Variants of a minibinder against a GreA/GreB C-terminal domain protein

The binder covers a surface of strands, short helices and loops, where aromatic, aliphatic and proline side chains lie among serines and charged groups. This surface belongs to the transcription elongation factor GreA/GreB C-terminal domain-containing protein from Cellvibrionales. All structures and outcomes here are computed predictions, and none comes from an experiment.

Target sequence: MNIKYLSDIRNFIGKLMDPVERNKTFYPLTLSPVEIANVIDKLQGIYDSPTDTPHDGNTVSIESSINLIDMLDDSETTITVVLPGDSDPSQGKISVLSPLGSALLGKKHGETITFFVGNRMNRFRILAVA

Starting binder, 78 residues in four helices: MTLFEQAQEIYRKHKDDKAFSKVLSLIYLFLSMGPLSREMFDFFSDVAKNARPKDKKLKKEQKDLYDTLMEIKKANNN

Modelled complex:
């Protein structure tokens, strides 16, 4: 298990519970406590090695580069899943605690992910993981 | 050019339904990525208010986007 990743995630969650810090940015969607626990469980499975080595190159993990295709309009986008503190959506760096990041975590090439923003269902297919 | 700048350029250069659909998909991608800056929210709000797609389904999606952005704004006013 990667102790550094868990520590960074716990620190970010602490910031979210601080009302002053929460009001400094717009957060379009925040994961529930259950959803956050699921992310932590996924990370433990991905890094269930004493070496802290990411499993293989086929599974989405922290620092993975992912090519996505939007199944609605066939547009392609490349993103990187990162720790919450490294998030920069304008550059395609997405938090593992975001709706998209959490949905991608642990997925493999060829898999489809689905998530909702408001009432809109969003579907993407993973074209490549690196 | 950043992914956000690409979305802004598509919206600025093209006013047809195909461009609107593409910008809409990018907006929902951004809404799913995590923290949303004021600049990004302002751009998404401009699209939701001022885009003029012709297709009925796209008009409904524009309205749904507006409603979604207003809910996000409400949630962040605490």
């Amino acid at each position: 298990m990667n102790i550094k990743y868990l520590s960074d995630i716990r620190n970010f969650i602490g910031k979210l519970m601080d009302p002053v810090e929460r009001n400094k940015t717009f957060y379009p969607l925040t994961l529930s406590p259950v959803e956050i626990a699921n992310v932590i469980d996924k990370l433990q499975g991905i890094y269930d090695s004493p070496t802290d080595t990411p499993h293989d190159g086929n599974t989405v993990s922290i620092e993975s580069s992912i090519n996505l295709i939007d199944m609605l309009d066939d547009s392609e986008t490349t993103i990187t899943v990162v720790l919450p503190g490294d998030s920069d959506p304008s550059q395609g760096k997405i938090s593992v605690l975001s709706p998209l990041g959490s949905a991608l975590l642990g997925k493999k090439h060829g898999e489809t992910i689905t998530f909702f923003v408001g009432n809109r269902m969003n579907r993407f297919r993973i074209l490549a993981v690196a | 050019m950043t992914l956000f700048e690409q979305a802004q350029e598509i919206y600025r250069k093209h006013k047809d339904d195909k461009a609107f659909s593409k910008v809409l998909s990018l907006i929902y991608l951004f809404l799913s990525m995590g923290p949303l800056s004021r600049e990004m929210f302002d751009f998404f709000s401009d699209v939701a208010k001022n885009a003029r797609p012709k297709d009925k389904k796209l008009k409904k999606e524009q309205k749904d986007l507006y409603d979604t952005l207003m809910e996000i704004k409400k949630a962040n006013n605490n």

Each mutant is made from the baseline, the best design so far, and compared with it. Replacements are always in the binder.

What comes of pairing F to R at position 4 with Y to F at position 28? F4 in helix 1 rests on target S90, and Y28 in helix 2 on target V117 and R120. The mutant ranks about the same, so the baseline stays. Neither new residue holds a steady contact, and the binder sits in a different pose, which makes the separate replacements hard to judge.

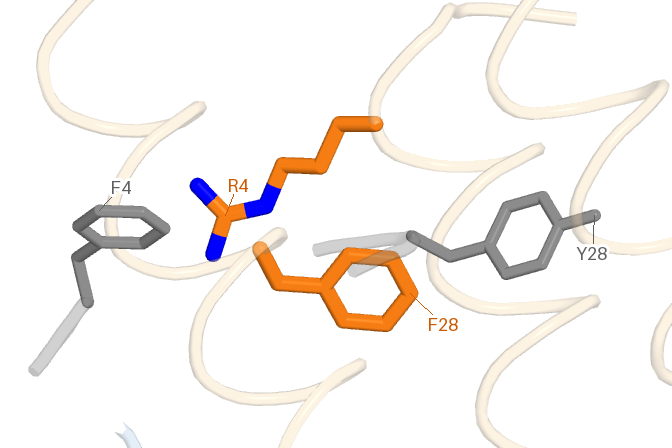
F to R at position 4 and Y to F at position 28, with the old binder laid onto the new pose, old side chains gray and new ones orange; target residues, blue in other close-ups, are too distant to draw. Each close-up shows one of several predicted models, with close polar atoms joined by dashes; the discussion ignores those that don't recur across predictions.

How does R to L at position 38 fare, where the helix 3 arginine lies against target F26? Predicted binding is essentially unchanged, and the arginine stays. Leucine finds no lasting partner, and the pose shifts, shedding contacts with target Y27, P89 and S98. The contacts do not explain why this costs so little.

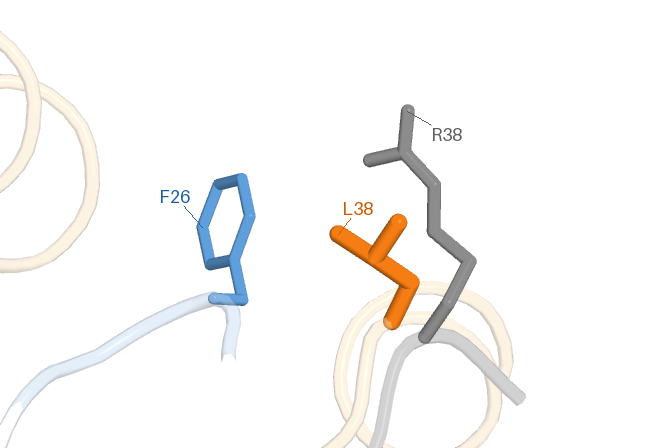
R to L at position 38, beside target F26.

F30 in helix 2 leans on target P89. What does F to Q at position 30 do? It is predicted to boost binding greatly, and the mutant becomes the baseline. Glutamine has no steady target contact here, but binder K22 gains a salt bridge to target D73 and binder I72 meets target F26, while binder M33 loses a hydrogen bond to target S98. A flexible polar residue may let the helix settle better than a bulky ring does.

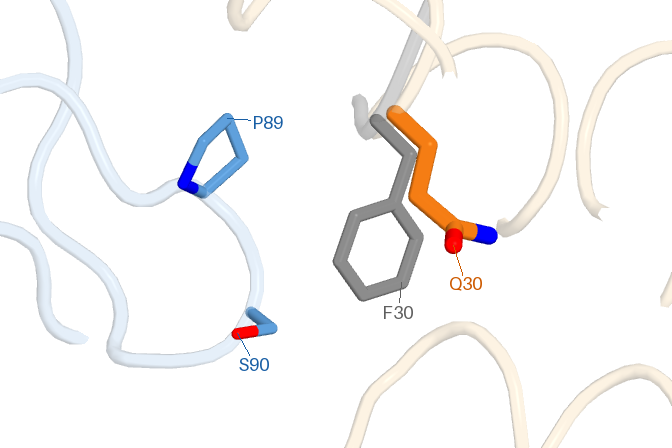
F to Q at position 30, with target P89 and S90.

What about Y to L at position 28, where the tyrosine spans target V117 and R120? This mutant ranks worse and is dropped. Leucine keeps only the R120 contact, although binder T68 now touches target G118. Reduced coverage may matter in this pose, though the earlier phenylalanine mutant lost both contacts in another pose without penalty.

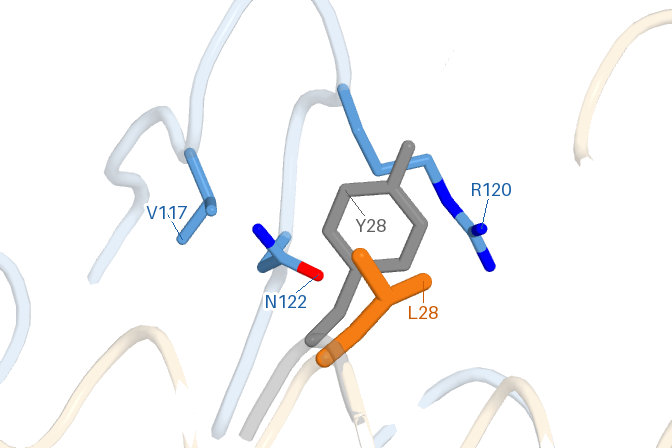
Y to L at position 28, with target V117, R120 and N122.

Binder loop residue G34 grazes target P28 and S98, and F41 in helix 3 sits against target F26. What follows from G to R at position 34 with F to S at position 41? The pair ranks far worse and is discarded. No reliable pose emerges. Arginine might crowd a tight turn, or serine might remove useful packing, but the two effects cannot be separated.

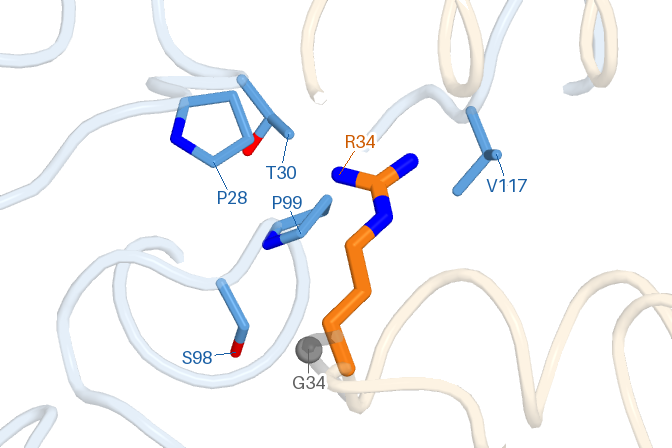
G to R at position 34, near target P28, T30, S98, P99 and V117.

In helix 4, the backbone of A75 hydrogen-bonds to target R22. How does A to K at position 75 rank? It comes out about level, and alanine stays. The bond persists, as expected of one that needs no particular side chain. New contacts from binder T2 to target S90 and binder M33 to target S95 bring no evident gain.

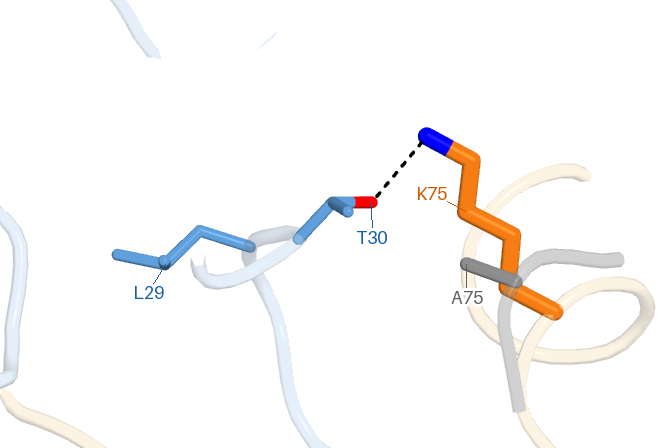
A to K at position 75, with target L29 and T30.

What is the effect of T to S at position 68 with N to D at position 76, both in helix 4? T68 skims target V117, G118 and N119, while N76 touches target F26 and hydrogen-bonds to target R22 and Y27. The pair is predicted to diminish binding and is not kept. Serine stays marginal, aspartate retains only the F26 contact, and binder R38 loses target N23 and F26. Aspartate lacks the amide donor that probably served the Y27 backbone, though neither replacement is tested alone.

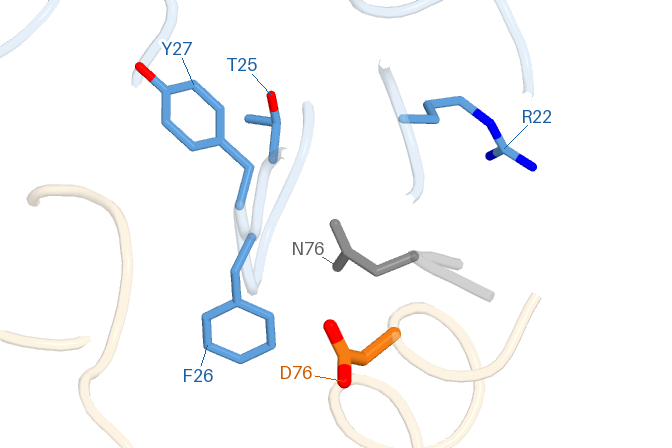
N to D at position 76, with target R22, T25, F26 and Y27.

L29 in helix 2 nestles against target T77 and F124. What happens with L to I at position 29? The mutant ranks far worse, so leucine remains. Isoleucine reaches F124 but misses T77. Branching closer to the backbone probably gives it a poorer shape for this spot despite its equal size.

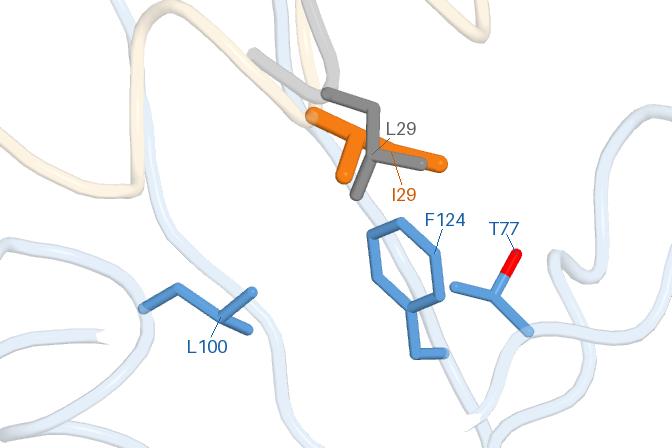
L to I at position 29, with target T77, L100 and F124.

How do F to M at position 41 and I to R at position 72 fare together? Binder F41 contacts target F26, and I72 in helix 4 covers target F26, P28 and L29. They rank worse, leaving the baseline intact. Methionine meets target Y27, while arginine keeps target L29 and hydrogen-bonds to the backbone of target Y27 and P28. Both positions, and binder N76 too, leave target F26, suggesting that the new polar bonds do not repay the lost packing.

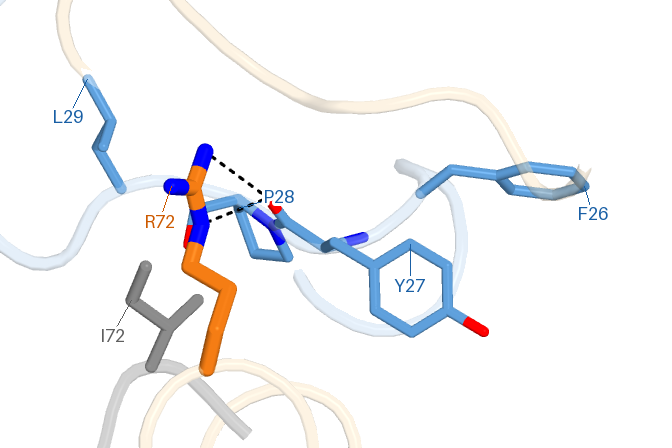
I to R at position 72, with target F26, Y27, P28 and L29.

Binder loop residue L36 lies on target F26, and their backbones share a hydrogen bond. What does L to I at position 36 bring? It ranks better and joins the baseline. Isoleucine makes the same contacts, while binder R38 loses a hydrogen bond to target N23, so the contacts do not explain the gain. The branched side chain may favor the extended backbone shape used for pairing.

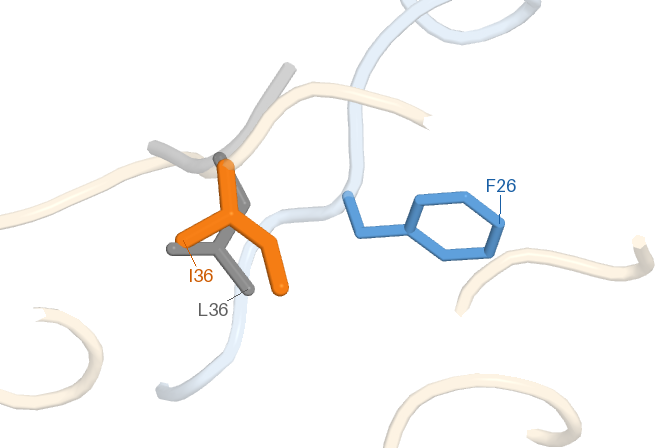
L to I at position 36, beside target F26.

What results from S to A at position 25 with M to A at position 33, both in helix 2? S25 only brushes target D70, D73 and R120, and M33 rests on target I94. Together they are predicted to boost binding, and both are carried forward. Binder A25 remains peripheral, but A33 fits against target P89 and I94, its backbone hydrogen-bonding to target S95 and S98. Binder L3 engages target T77 and S90, and F4 also meets S90, although binder K22 loses its salt bridge and binder L31 leaves target V117. A smaller residue at 33 plausibly allows a closer approach, but the credit belongs to the pair.

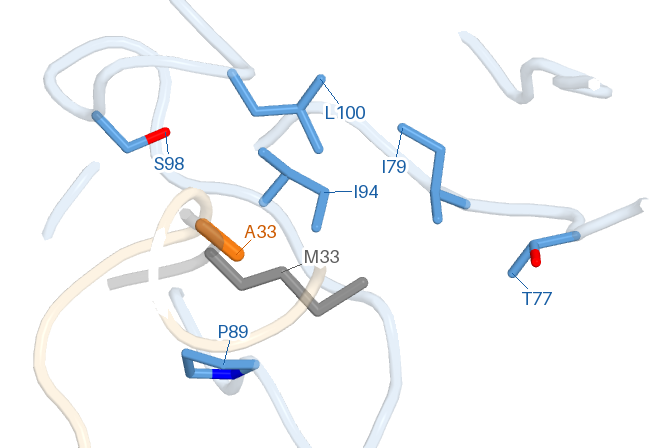
M to A at position 33, among target T77, I79, P89, I94, S98 and L100.

With binder F4 lying on target S90, what does F to S at position 4 do? It is predicted to diminish binding sharply and is rejected. Serine holds no steady contact, binder L3 loses target T77 and S90, and binder L29 also leaves T77, while new contacts form around target V117 and G118. The ring probably steadies helix 1 in this pose; arginine was tolerated here earlier, but in a double mutant that docked differently.

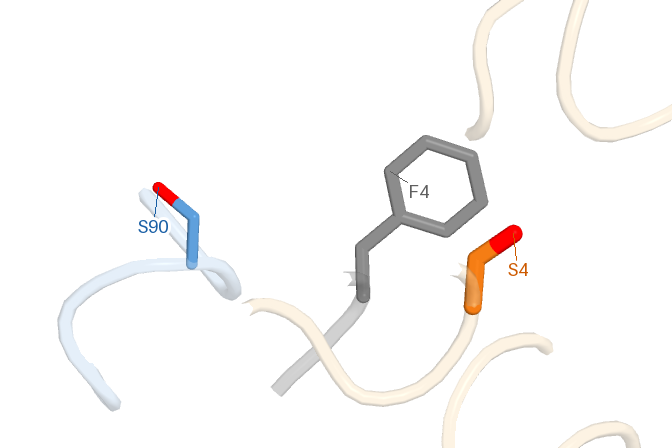
F to S at position 4, beside target S90.

In the current baseline, binder I36 pairs its backbone with target Y27 and touches target P89. How does I to R at position 36 rank? It ranks far worse, and isoleucine stays. The binder cannot be placed with confidence. A long charged side chain presumably suits this site less than nonpolar leucine or isoleucine.

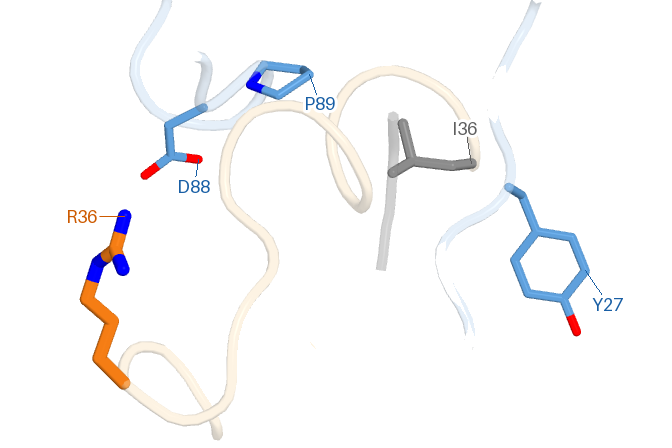
I to R at position 36, laid onto the earlier design's pose, with target Y27, D88 and P89.

What about K to Y at position 22, where the helix 2 lysine now scarcely reaches target D73? The mutant ranks far worse and is set aside. It has no dependable pose, so contacts offer no explanation. A positive charge near that aspartate may matter even without a steady salt bridge.

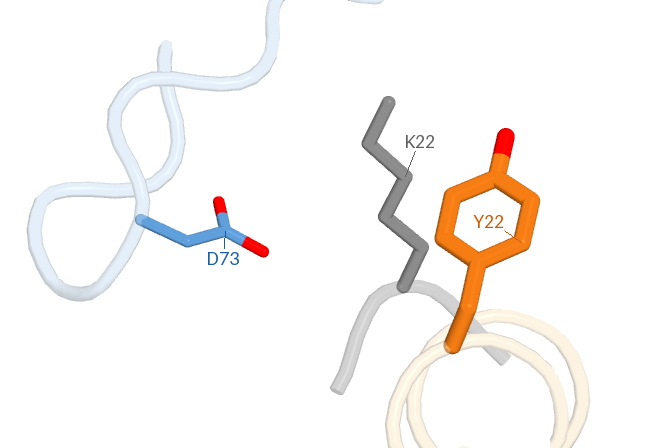
K to Y at position 22, beside target D73.

Binder A33 touches target P89 and I94 and bonds to target S95 and S98, while binder R38 now just grazes target T25 and Y27. What comes of A to W at position 33 with R to V at position 38? The pair is predicted to diminish binding greatly and is dropped. Tryptophan contacts target I79, P89, G92 and I94, and valine meets target K24 and F26. However, both backbone bonds at 33 vanish, and helix 1 loses target T77 and S90. The large ring may prop the surfaces apart, though valine could contribute to the loss.

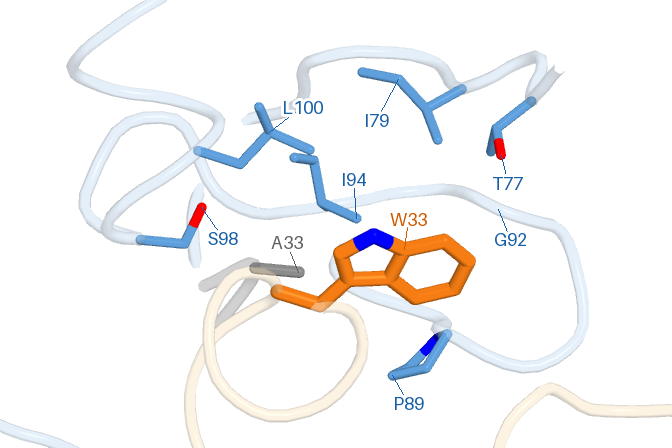
A to W at position 33, with target residues including I79, P89, G92, I94 and S98.

How does P to N at position 35 fare, where the loop proline sits among target F12, F26 and P28? It ranks far worse, so proline is retained. Asparagine leaves that cluster and makes only glancing contact with target P89. Proline likely supplies both a nonpolar surface and a rigid loop shape.

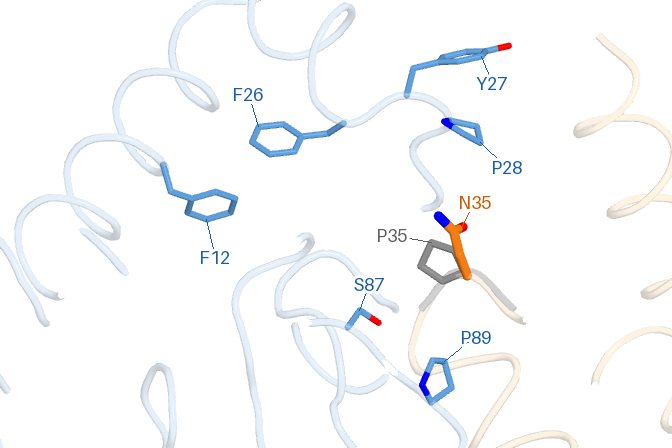
P to N at position 35, with target F12, F26, Y27, P28, S87 and P89.

S32 in helix 2 touches target F115 and makes backbone hydrogen bonds with target S98 and L100. What follows from S to F at position 32? The replacement is predicted to diminish binding severely and is not adopted. The pose shifts, and phenylalanine lies on target P28, T30 and V117 with neither bond. Binder L29, A33 and I36 each lose a contact as well. The ring seems too large for so close an approach.

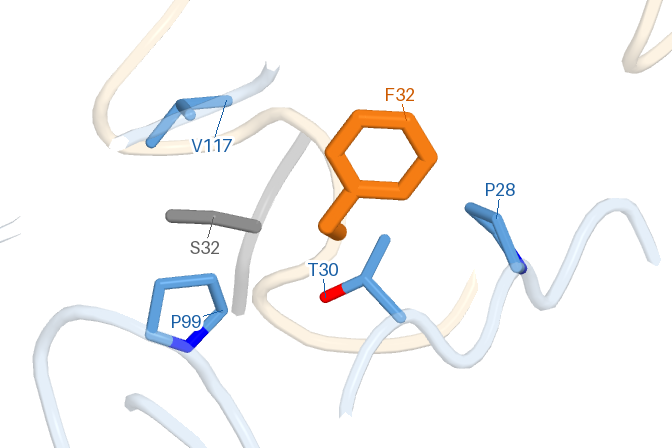
S to F at position 32, with the old binder laid onto the new pose, near target P28, T30, P99 and V117.

The best design overall carries S to A at position 25, F to Q at position 30, M to A at position 33 and L to I at position 36. It ranks far better than the start, and its interface is predicted with confidence.

Final sequence: MTLFEQAQEIYRKHKDDKAFSKVLALIYLQLSAGPISREMFDFFSDVAKNARPKDKKLKKEQKDLYDTLMEIKKANNN

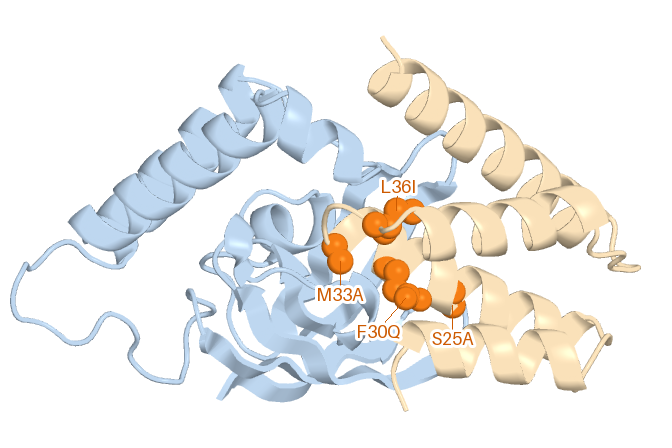
The whole final complex, with the target pale blue, the binder pale orange and side chains that differ from the start as orange spheres.

The predictions favor a binder whose backbone comes close to target S95, S98 and L100, with small residues such as serine at 32 and alanine at 33. Around these they favor closely fitted nonpolar side chains: leucine at 29 against target T77, L100 and F124, proline at 35 against target F12, F26 and P28, and isoleucine at 36 against target P89. Binder F4 on target S90 and binder Y28 on target V117 and R120 extend the interface. Glutamine is preferred to phenylalanine at 30, and lysine to tyrosine at 22, while support for binder A25, A33, G34, F41, I72 and N76 comes only from paired replacements. The predictions argue against bulky rings at 32 or 33, isoleucine at 29, serine at 4, and polar or charged replacements at 35 and 36.